The target is a GntR family transcriptional regulator from Paracoccus.

Target sequence: MTASAGDSTDARPRLRRSQRERTSWLQVRGVIMSRIAEGIYPPGELIPTEIELASEFGCARATVNRALAALADRGVLDRRRRIGTRVAPDLIHPGACQRVPRMRDMVEAEGRRFRFQFLGVSGRAAPPDVCERMFCSDPAALVETCTLFYSDERLICAERRWHDSRALPELLPALGEETTANDWVSGNAPVTRIEQRISAHLAGAIDAHEMLGCPPEAAVLQYETCLWTAGAPVSLSRHAMQPGEVMATRIR

Starting minibinder sequence: MKIEIKSEKLSKEEIKKAAKKFAKGIAKGNLDGEDNFIEIYNSDDSEDITYEILRLAQKALSKKS

In silico complex, binder last:
């Protein structure tokens, strides 16, 4: 998906149309993201108007507007009335890598032993909300892995991670007994942007209760991290925190 | 309650205030993560900010009202 969109094809990726389907706003969004990733729409520059894009894609203007609004909500596009829509000027920052937080560092900063248990690939298609966050129209393009993290003998969180296997082809082969995805991406992915989200849930509502070994009614925090490379999201991780666990912080 | 933190535009004190507001929502029983969350973008201090928010939120979960 993202890799194929970046492969030096014609100047603009074409929107695929089925004989039975109308163009969806998700497909429009995907084409625009591909064009941004390929440099067809450079950072800081205007993209075609909604009317021009609707004509090009053969779809309603409202369909284009919805796709552009979703990209603007994520800071990919900057929409200004009277001026138009441009690619956010700071979307791609070549040569500047962001530091990806490591669970290992947090545990070891407390003087504790970091341990993990890799549970493998789930084989499930990515949920719709994950596909939305990853700007991915094909749920099968995302690989889900699960890992349990420990501080000494205590299970402190459960990680679910979805990654774009075309963007990070070396991640899955590297996983196993010696390396977590969290450690691998920290050391190997040229991350240009990090989005983080913290929320609270009932453990059962996010399917965390079995992995954590807690009641489904337990209140848990979820720490979500979306990592970007080359102007596109490539990994979304969700860490469901064990009830009652307070992780060390380096500030204070 | 939806709180967006773009720390390049907010002071550390404003971020702590937002984190306390998020934690207060949790203490009042708002566990709908689509309705009550904090989102953080592209911050030089994002790791430290995230962990402070986690600490305050976890403390709020452990409190009795």
């Amino acid at each position: 998906m993202t890799a194929s969109a970046g492969d030096s094809t014609d100047a603009r990726p074409r929107l695929r149309r089925s004989q039975r389907e109308r163009t969806s706003w998700l497909q429009v969004r995907g084409v625009i993201m591909s064009r941004i990733a390929e440099g067809i729409y450079p950072p800081g520059e205007l993209i075609p108007t909604e009317i021009e894009l609707a004509s090009e894609f053969g779809c309603a203007r409202a369909t284009v507007n919805r796709a552009l609004a979703a990209l603007a909500d994520r800071g990919v596009l900057d929409r200004r009335r009277r001026i138009g829509t441009r690619v956010a000027p700071d979307l791609i920052h070549p040569g500047a890598c962001q530091r990806v937080p490591r669970m290992r560092d947090m545990v070891e900063a407390e003087g504790r032993r970091f341990r993990f248990q890799f549970l493998g690939v789930s084989g499930r298609a990515a949920p719709p909300d994950v596909c939305e966050r990853m700007f991915c129209s094909d749920p099968a393009a995302l690989v889900e892995t699960c890992t349990l993290f420990y501080s000494d003998e205590r299970l402190i969180c459960a990680e679910r991670r979805w990654h774009d296997s075309r963007a990070l082809p070396e991640l899955l082969p590297a996983l196993g007994e010696e390396t977590t995805a969290n450690d691998w991406v920290s050391g190997n992915a040229p991350v240009t942007r990090i989005e983080q989200r913290i929320s609270a849930h009932l453990a059962g509502a996010i399917d965390a209760h079995e992995m954590l070994g807690c009641p489904p009614e337990a209140a848990v925090l979820q720490y979500e991290t979306c990592l970007w490379t080359a102007g596109a999201p490539v990994s979304l991780s969700r860490h469901a925190m064990q009830p009652g666990e307070v992780m060390a912080t380096r500030i204070r | 309650m939806k709180i967006e933190i773009k720390s390049e535009k907010l002071s550390k004190e404003e971020i702590k205030k937002a984190a306390k507001k998020f934690a207060k929502g949790i203490a009042k029983g708002n566990l709908d993560g689509e309705d009550n969350f904090i989102e953080i973008y592209n911050s030089d201090d994002s790791e430290d900010i995230t962990y402070e928010i986690l600490r305050l939120a976890q403390k709020a979960l452990s409190k009795k009202s």

All structures and binding outcomes here are computational predictions, and none has been measured.

Round 1 changes the binder's arginine 55 and glutamine 58, both in its second helix, to tyrosine. Predicted binding is about the same. Position 55 loses target Val246, and Tyr58 rests on target Pro243 without the glutamine's hydrogen bonds to the nearby backbone. The starting design remains the current lead.

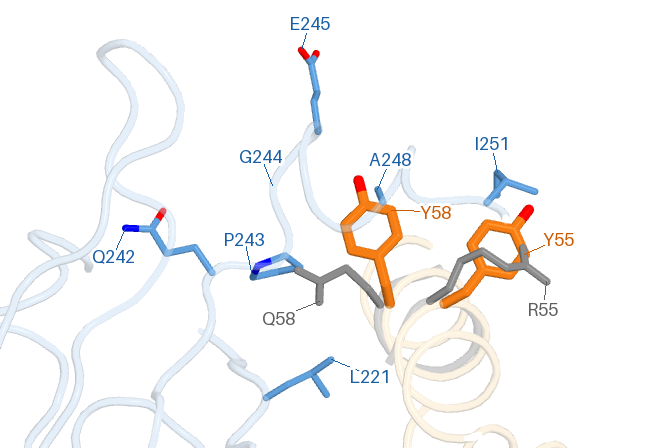
Tyrosines at 55 and 58 near target Gln242, Pro243 and Glu245, with old side chains gray, new ones orange and target residues blue. Each close-up shows one of several predicted models, with close polar atoms joined by dashes; the text goes by what most predictions agree on, which may be fewer bonds.

Round 2 mutates isoleucine 26 to leucine and asparagine 42 to tyrosine, giving a comparable predicted binder. Leu26, in the first helix, keeps the contact with target Ala200, while loop residue 42 still only grazes target Ile194.

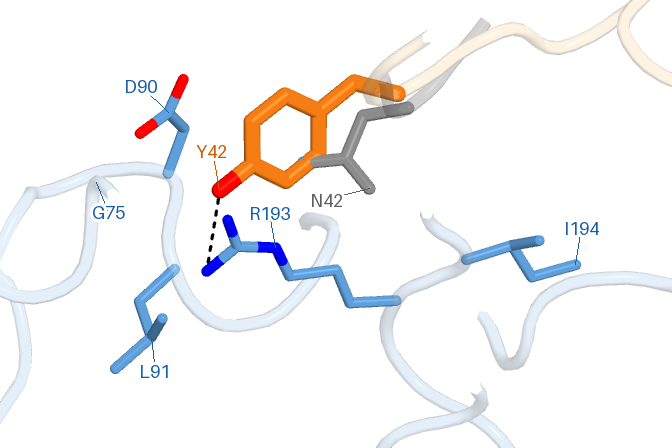
Asparagine 42 to tyrosine, near target Arg193 and Ile194.

In round 3, leucine 31 to isoleucine and glutamate 52 to asparagine leave expected binding essentially unchanged. Ile31, in a loop, holds target Ala200 and Leu202 but loses His201 and Ala219, suggesting some latitude in hydrophobic shape. Glu52 had little contact to lose.

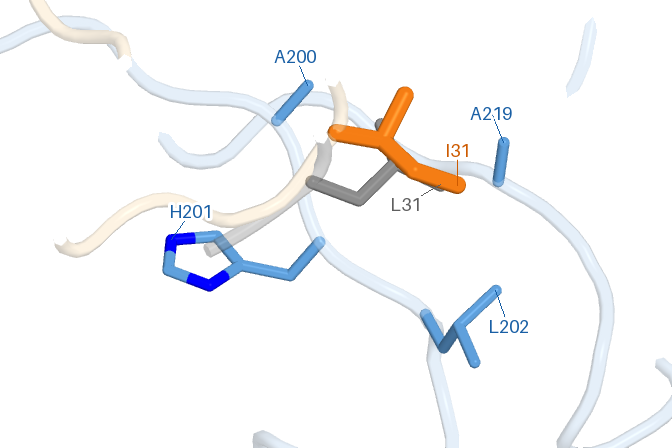
Leucine 31 to isoleucine, beside target Ala200, His201, Leu202 and Ala219.

Round 4 pairs asparagine 42 to valine with tyrosine 51 to isoleucine, and predicted binding holds level. Val42 makes a backbone hydrogen bond with target Ile194, but the smaller Ile51 no longer reaches target Met106. Gain and loss may cancel.

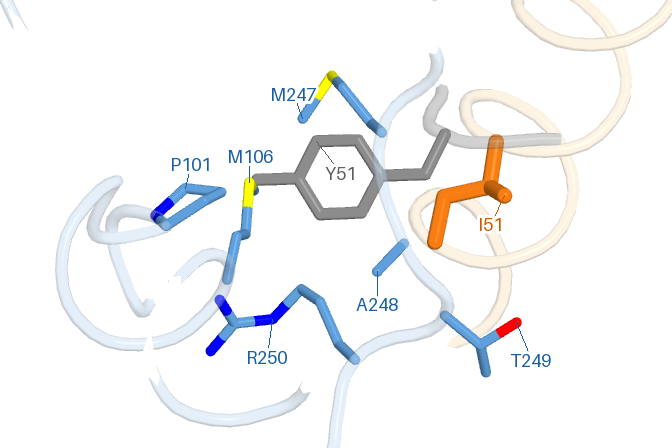
Tyrosine 51 to isoleucine, near target Met106 and Thr249.

Round 5 changes phenylalanine 37 to histidine and glutamate 39 to lysine in the second strand. The variant is expected to bind about as well as the current lead. Histidine's ring covers target Arg197 and Ser199 as phenylalanine's did. Lys39 puts a like charge beside Arg197 but finds a salt bridge to target Asp73, while binder Glu34 pairs with Arg197, perhaps compensating.

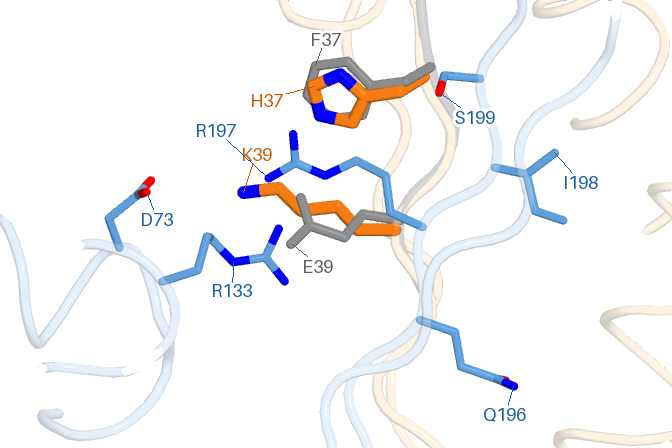
Phenylalanine 37 to histidine and glutamate 39 to lysine, with target Asp73, Arg197 and Ser199.

Round 6, glutamate 47 to glycine with leucine 61 to alanine, makes little predicted difference. The second helix gives up a salt bridge to target Arg99 and packing against target Ala219 and Leu221, so these interactions seem dispensable here.

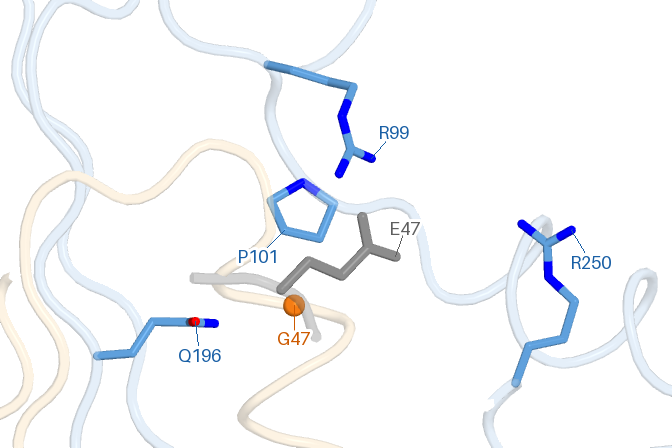
Glutamate 47 to glycine, near target Arg99 and Pro101.

Round 7 mutates tyrosine 41 to isoleucine and tyrosine 51 to tryptophan. This is a better predicted binder and becomes the current lead. Where Tyr51 met target Met106 and Thr249, Trp51 lies against Pro101, Met103 and Met106, a nonpolar patch suited to a broad indole ring. Ile41 loosens its contact with target Glu195, while neighbouring binder Asn42 settles against target His93 and Arg193. Tryptophan is a plausible contributor, but neither mutation is tested alone.

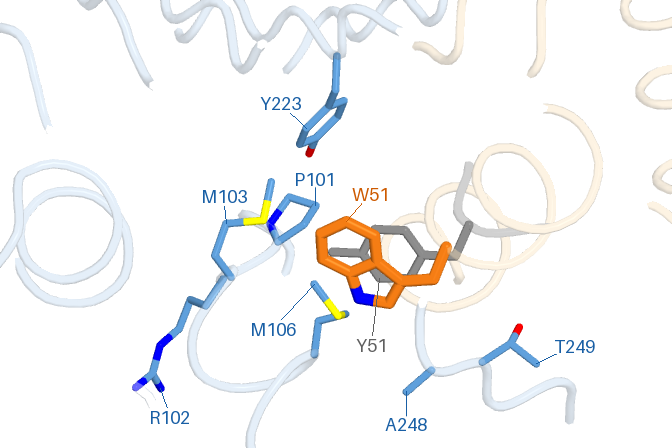
Tyrosine 51 to tryptophan, among target Pro101, Met103 and Met106.

Round 8 takes glutamate 39 to leucine and alanine 57 to lysine, producing a far poorer predicted binder. The variant cannot be placed reliably on the target, so only the old contacts offer clues. Leucine cannot keep the salt bridge to target Arg197, and lysine brings bulk and charge where alanine fitted against target Leu221. Either could be responsible.

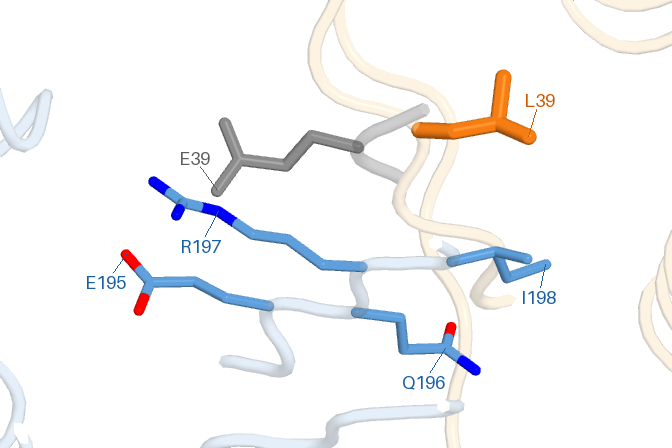
Glutamate 39 to leucine, overlaid on the earlier design's pose, near target Glu195 and Arg197.

Round 9 changes isoleucine 26 to valine and aspartate 35 to lysine. The result is expected to be a stronger binder, and both mutations carry forward. Val26 touches target Ala200 as isoleucine did, and loop position 35 has no persistent partner before or after. The contacts do not explain the gain.

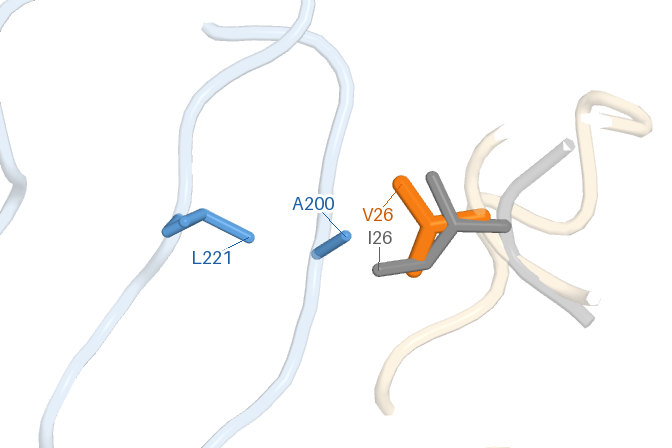
Isoleucine 26 to valine, with target Ala200 and Leu221.

With phenylalanine 37 to aspartate and arginine 55 to glutamine, round 10 is expected to give a much weaker binder. Asp37 actually adds a salt bridge to target Arg197, and position 55, unengaged in the current lead, reaches target Thr249. However, binder Asn42 loses its packing against target His93 and Arg193 and a hydrogen bond to the Ile194 backbone. That, or the missing ring at 37, may outweigh the additions.

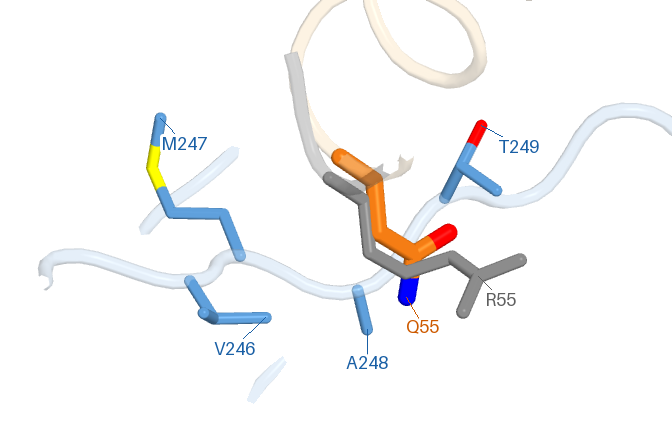
Arginine 55 to glutamine, near target Val246, Met247 and Thr249.

Round 11 mutates serine 46 to isoleucine and glutamine 58 to glutamate, both in the second helix. A better predicted binder results and takes over as the current lead. Serine hardly reached the target, whereas Ile46 lays nonpolar surface against its Pro101, Ile194 and Gln196. Position 58 moves its hydrogen bonds from the target backbone at Gln242 and Gly244 to Gly244, Val246 and Met247, plausibly because a carboxylate readily accepts them from backbone amides. Binder Glu39 also gains a salt bridge to target Arg133, and binder Asp44 a hydrogen bond to target His93. The credit cannot be divided between the mutations.

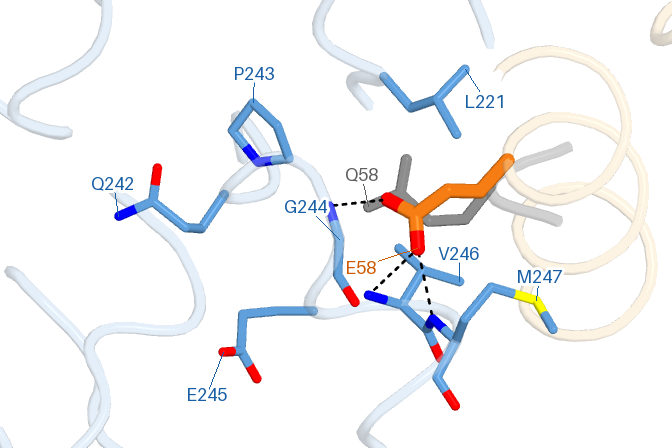
Glutamine 58 to glutamate, beside target Gly244, Val246 and Met247.

In round 12, lysine 2 to glutamate and isoleucine 38 to serine yield a poorer predicted binder. Position 2, in the first strand, loses a faint contact with target Asp73, which glutamate might repel. Ser38 keeps the backbone bond to target Ile198, but serine may support the strand less well. Elsewhere, binder Gly33 and Asp44 lose hydrogen bonds to target Ala200 and His93, respectively.

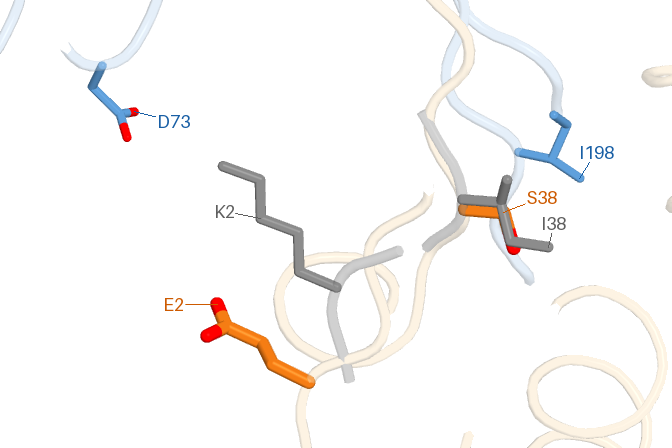
Lysine 2 to glutamate and isoleucine 38 to serine, with target Asp73 and Ile198.

Round 13 changes isoleucine 40 to valine and lysine 59 to isoleucine, with no clear shift in predicted binding. Val40 retains the backbone bond to target Gln196 but falls short of Ile198, while Ile59 gains a hydrophobic contact with target Met247. Neither is kept.

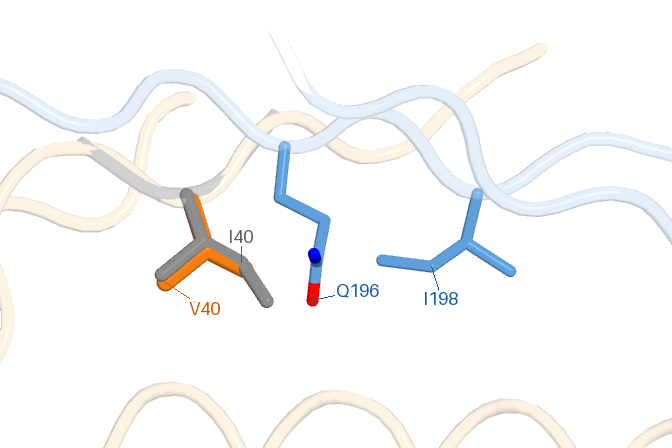
Isoleucine 40 to valine, near target Gln196 and Ile198.

Round 14 combines leucine 31 to serine with isoleucine 46 to leucine, and the variant is expected to be a weaker binder. Leu46 keeps isoleucine's partners, but small, polar Ser31 largely vacates the target patch of Ala200, His201, Leu202 and Ala219. That seems the likelier cause, although contacts with target His93 also slip.

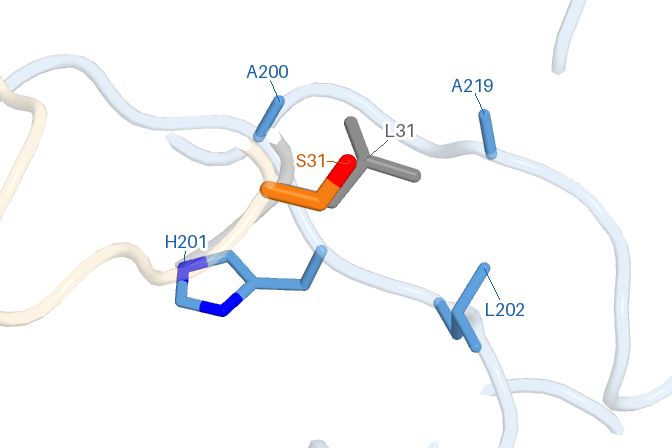
Leucine 31 to serine, beside target Ala200, His201, Leu202 and Ala219.

Round 15 takes valine 26 to isoleucine and leucine 31 to aspartate. It is a poorer predicted binder than the current lead. Asp31 only brushes target Ala200, again suggesting that this patch prefers a hydrophobic partner. Ile26 keeps its own Ala200 contact, but it undoes part of round 9 and may contribute.

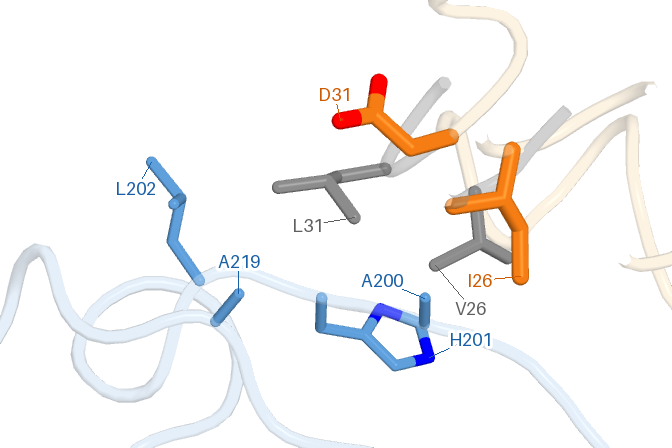
Leucine 31 to aspartate and valine 26 to isoleucine, near target Ala200 and Leu202.

Round 16 mutates lysine 2 to arginine and glutamate 47 to asparagine, and expected binding stays much the same. Arg2 approaches the like charge of target Arg197. Asn47 remains against target Pro101 without the Arg99 salt bridge, which looks expendable, as in round 6.

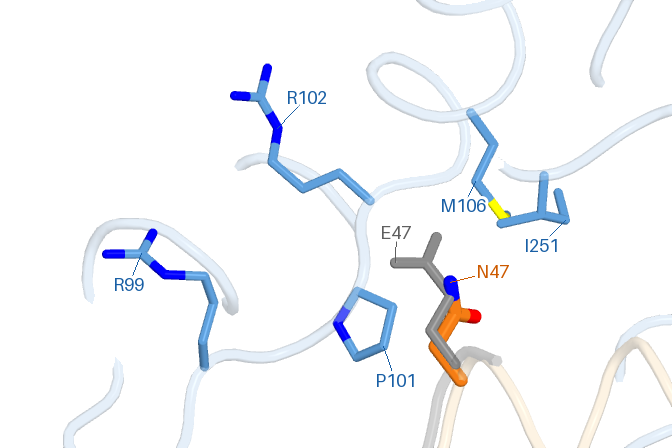
Glutamate 47 to asparagine, with target Arg99 and Pro101.

Round 17 changes isoleucine 40 to serine and asparagine 42 to methionine, giving a far poorer predicted binder. Ser40 keeps its backbone bond to target Gln196 but loses Ile198, Met42 drops the hydrogen bonds to target His93 and Ile194, and the whole binder shifts. Valine at 40 also lost Ile198 without an evident penalty, so serine's polarity or the loss of the asparagine's bonds may matter more.

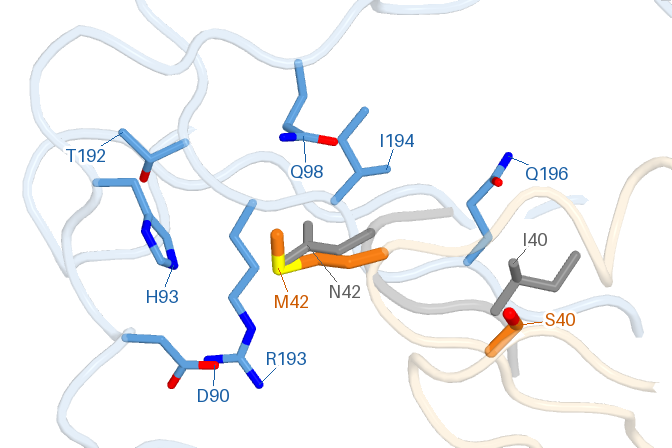
Isoleucine 40 to serine and asparagine 42 to methionine, near target His93, Ile194 and Gln196.

The best design overall comes from round 11 and is a far better predicted binder than the start, with a confidently modelled interface. Its mutations give it Val26, Lys35, Ile41, Ile46, Trp51 and Glu58.

Final sequence: MKIEIKSEKLSKEEIKKAAKKFAKGVAKGNLDGEKNFIEIINSDDIEDITWEILRLAEKALSKKS

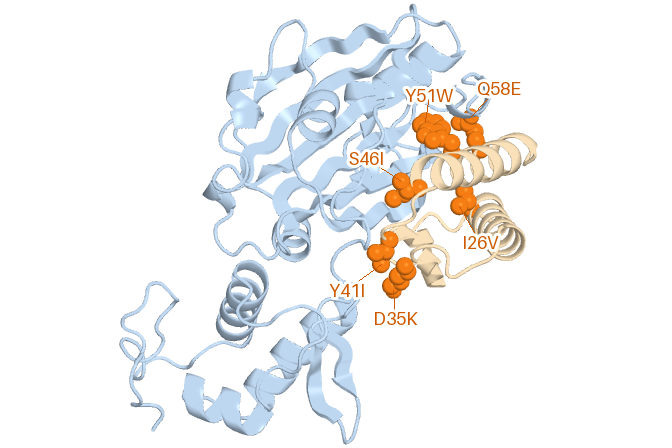
The final complex, with the target pale blue, the binder pale orange and side chains that differ from the start as orange spheres.

The predictions favor a binder that pairs its backbone at 38, 40 and 42 with target Ile198, Gln196 and Ile194, and covers target Ile198, Leu221 and Tyr223 with largely nonpolar helix residues, here Phe22, Thr50, Ile53, Leu54 and a small Ala57. Around that core they favor a hydrophobic side chain at binder position 31, a ring at 37, an aliphatic residue at 46, tryptophan at 51 against the target's methionines, and glutamate at 58 facing the target backbone from Gly244 to Met247. Binder Asn42, replaceable early on, looks worth keeping once its hydrogen bonds form, whereas 47 is forgiving.

With the caution that every mutation came paired with another, the predictions argue against serine or aspartate at binder position 31, aspartate at 37, serine at 38 or 40, and leucine at 39 combined with lysine at 57.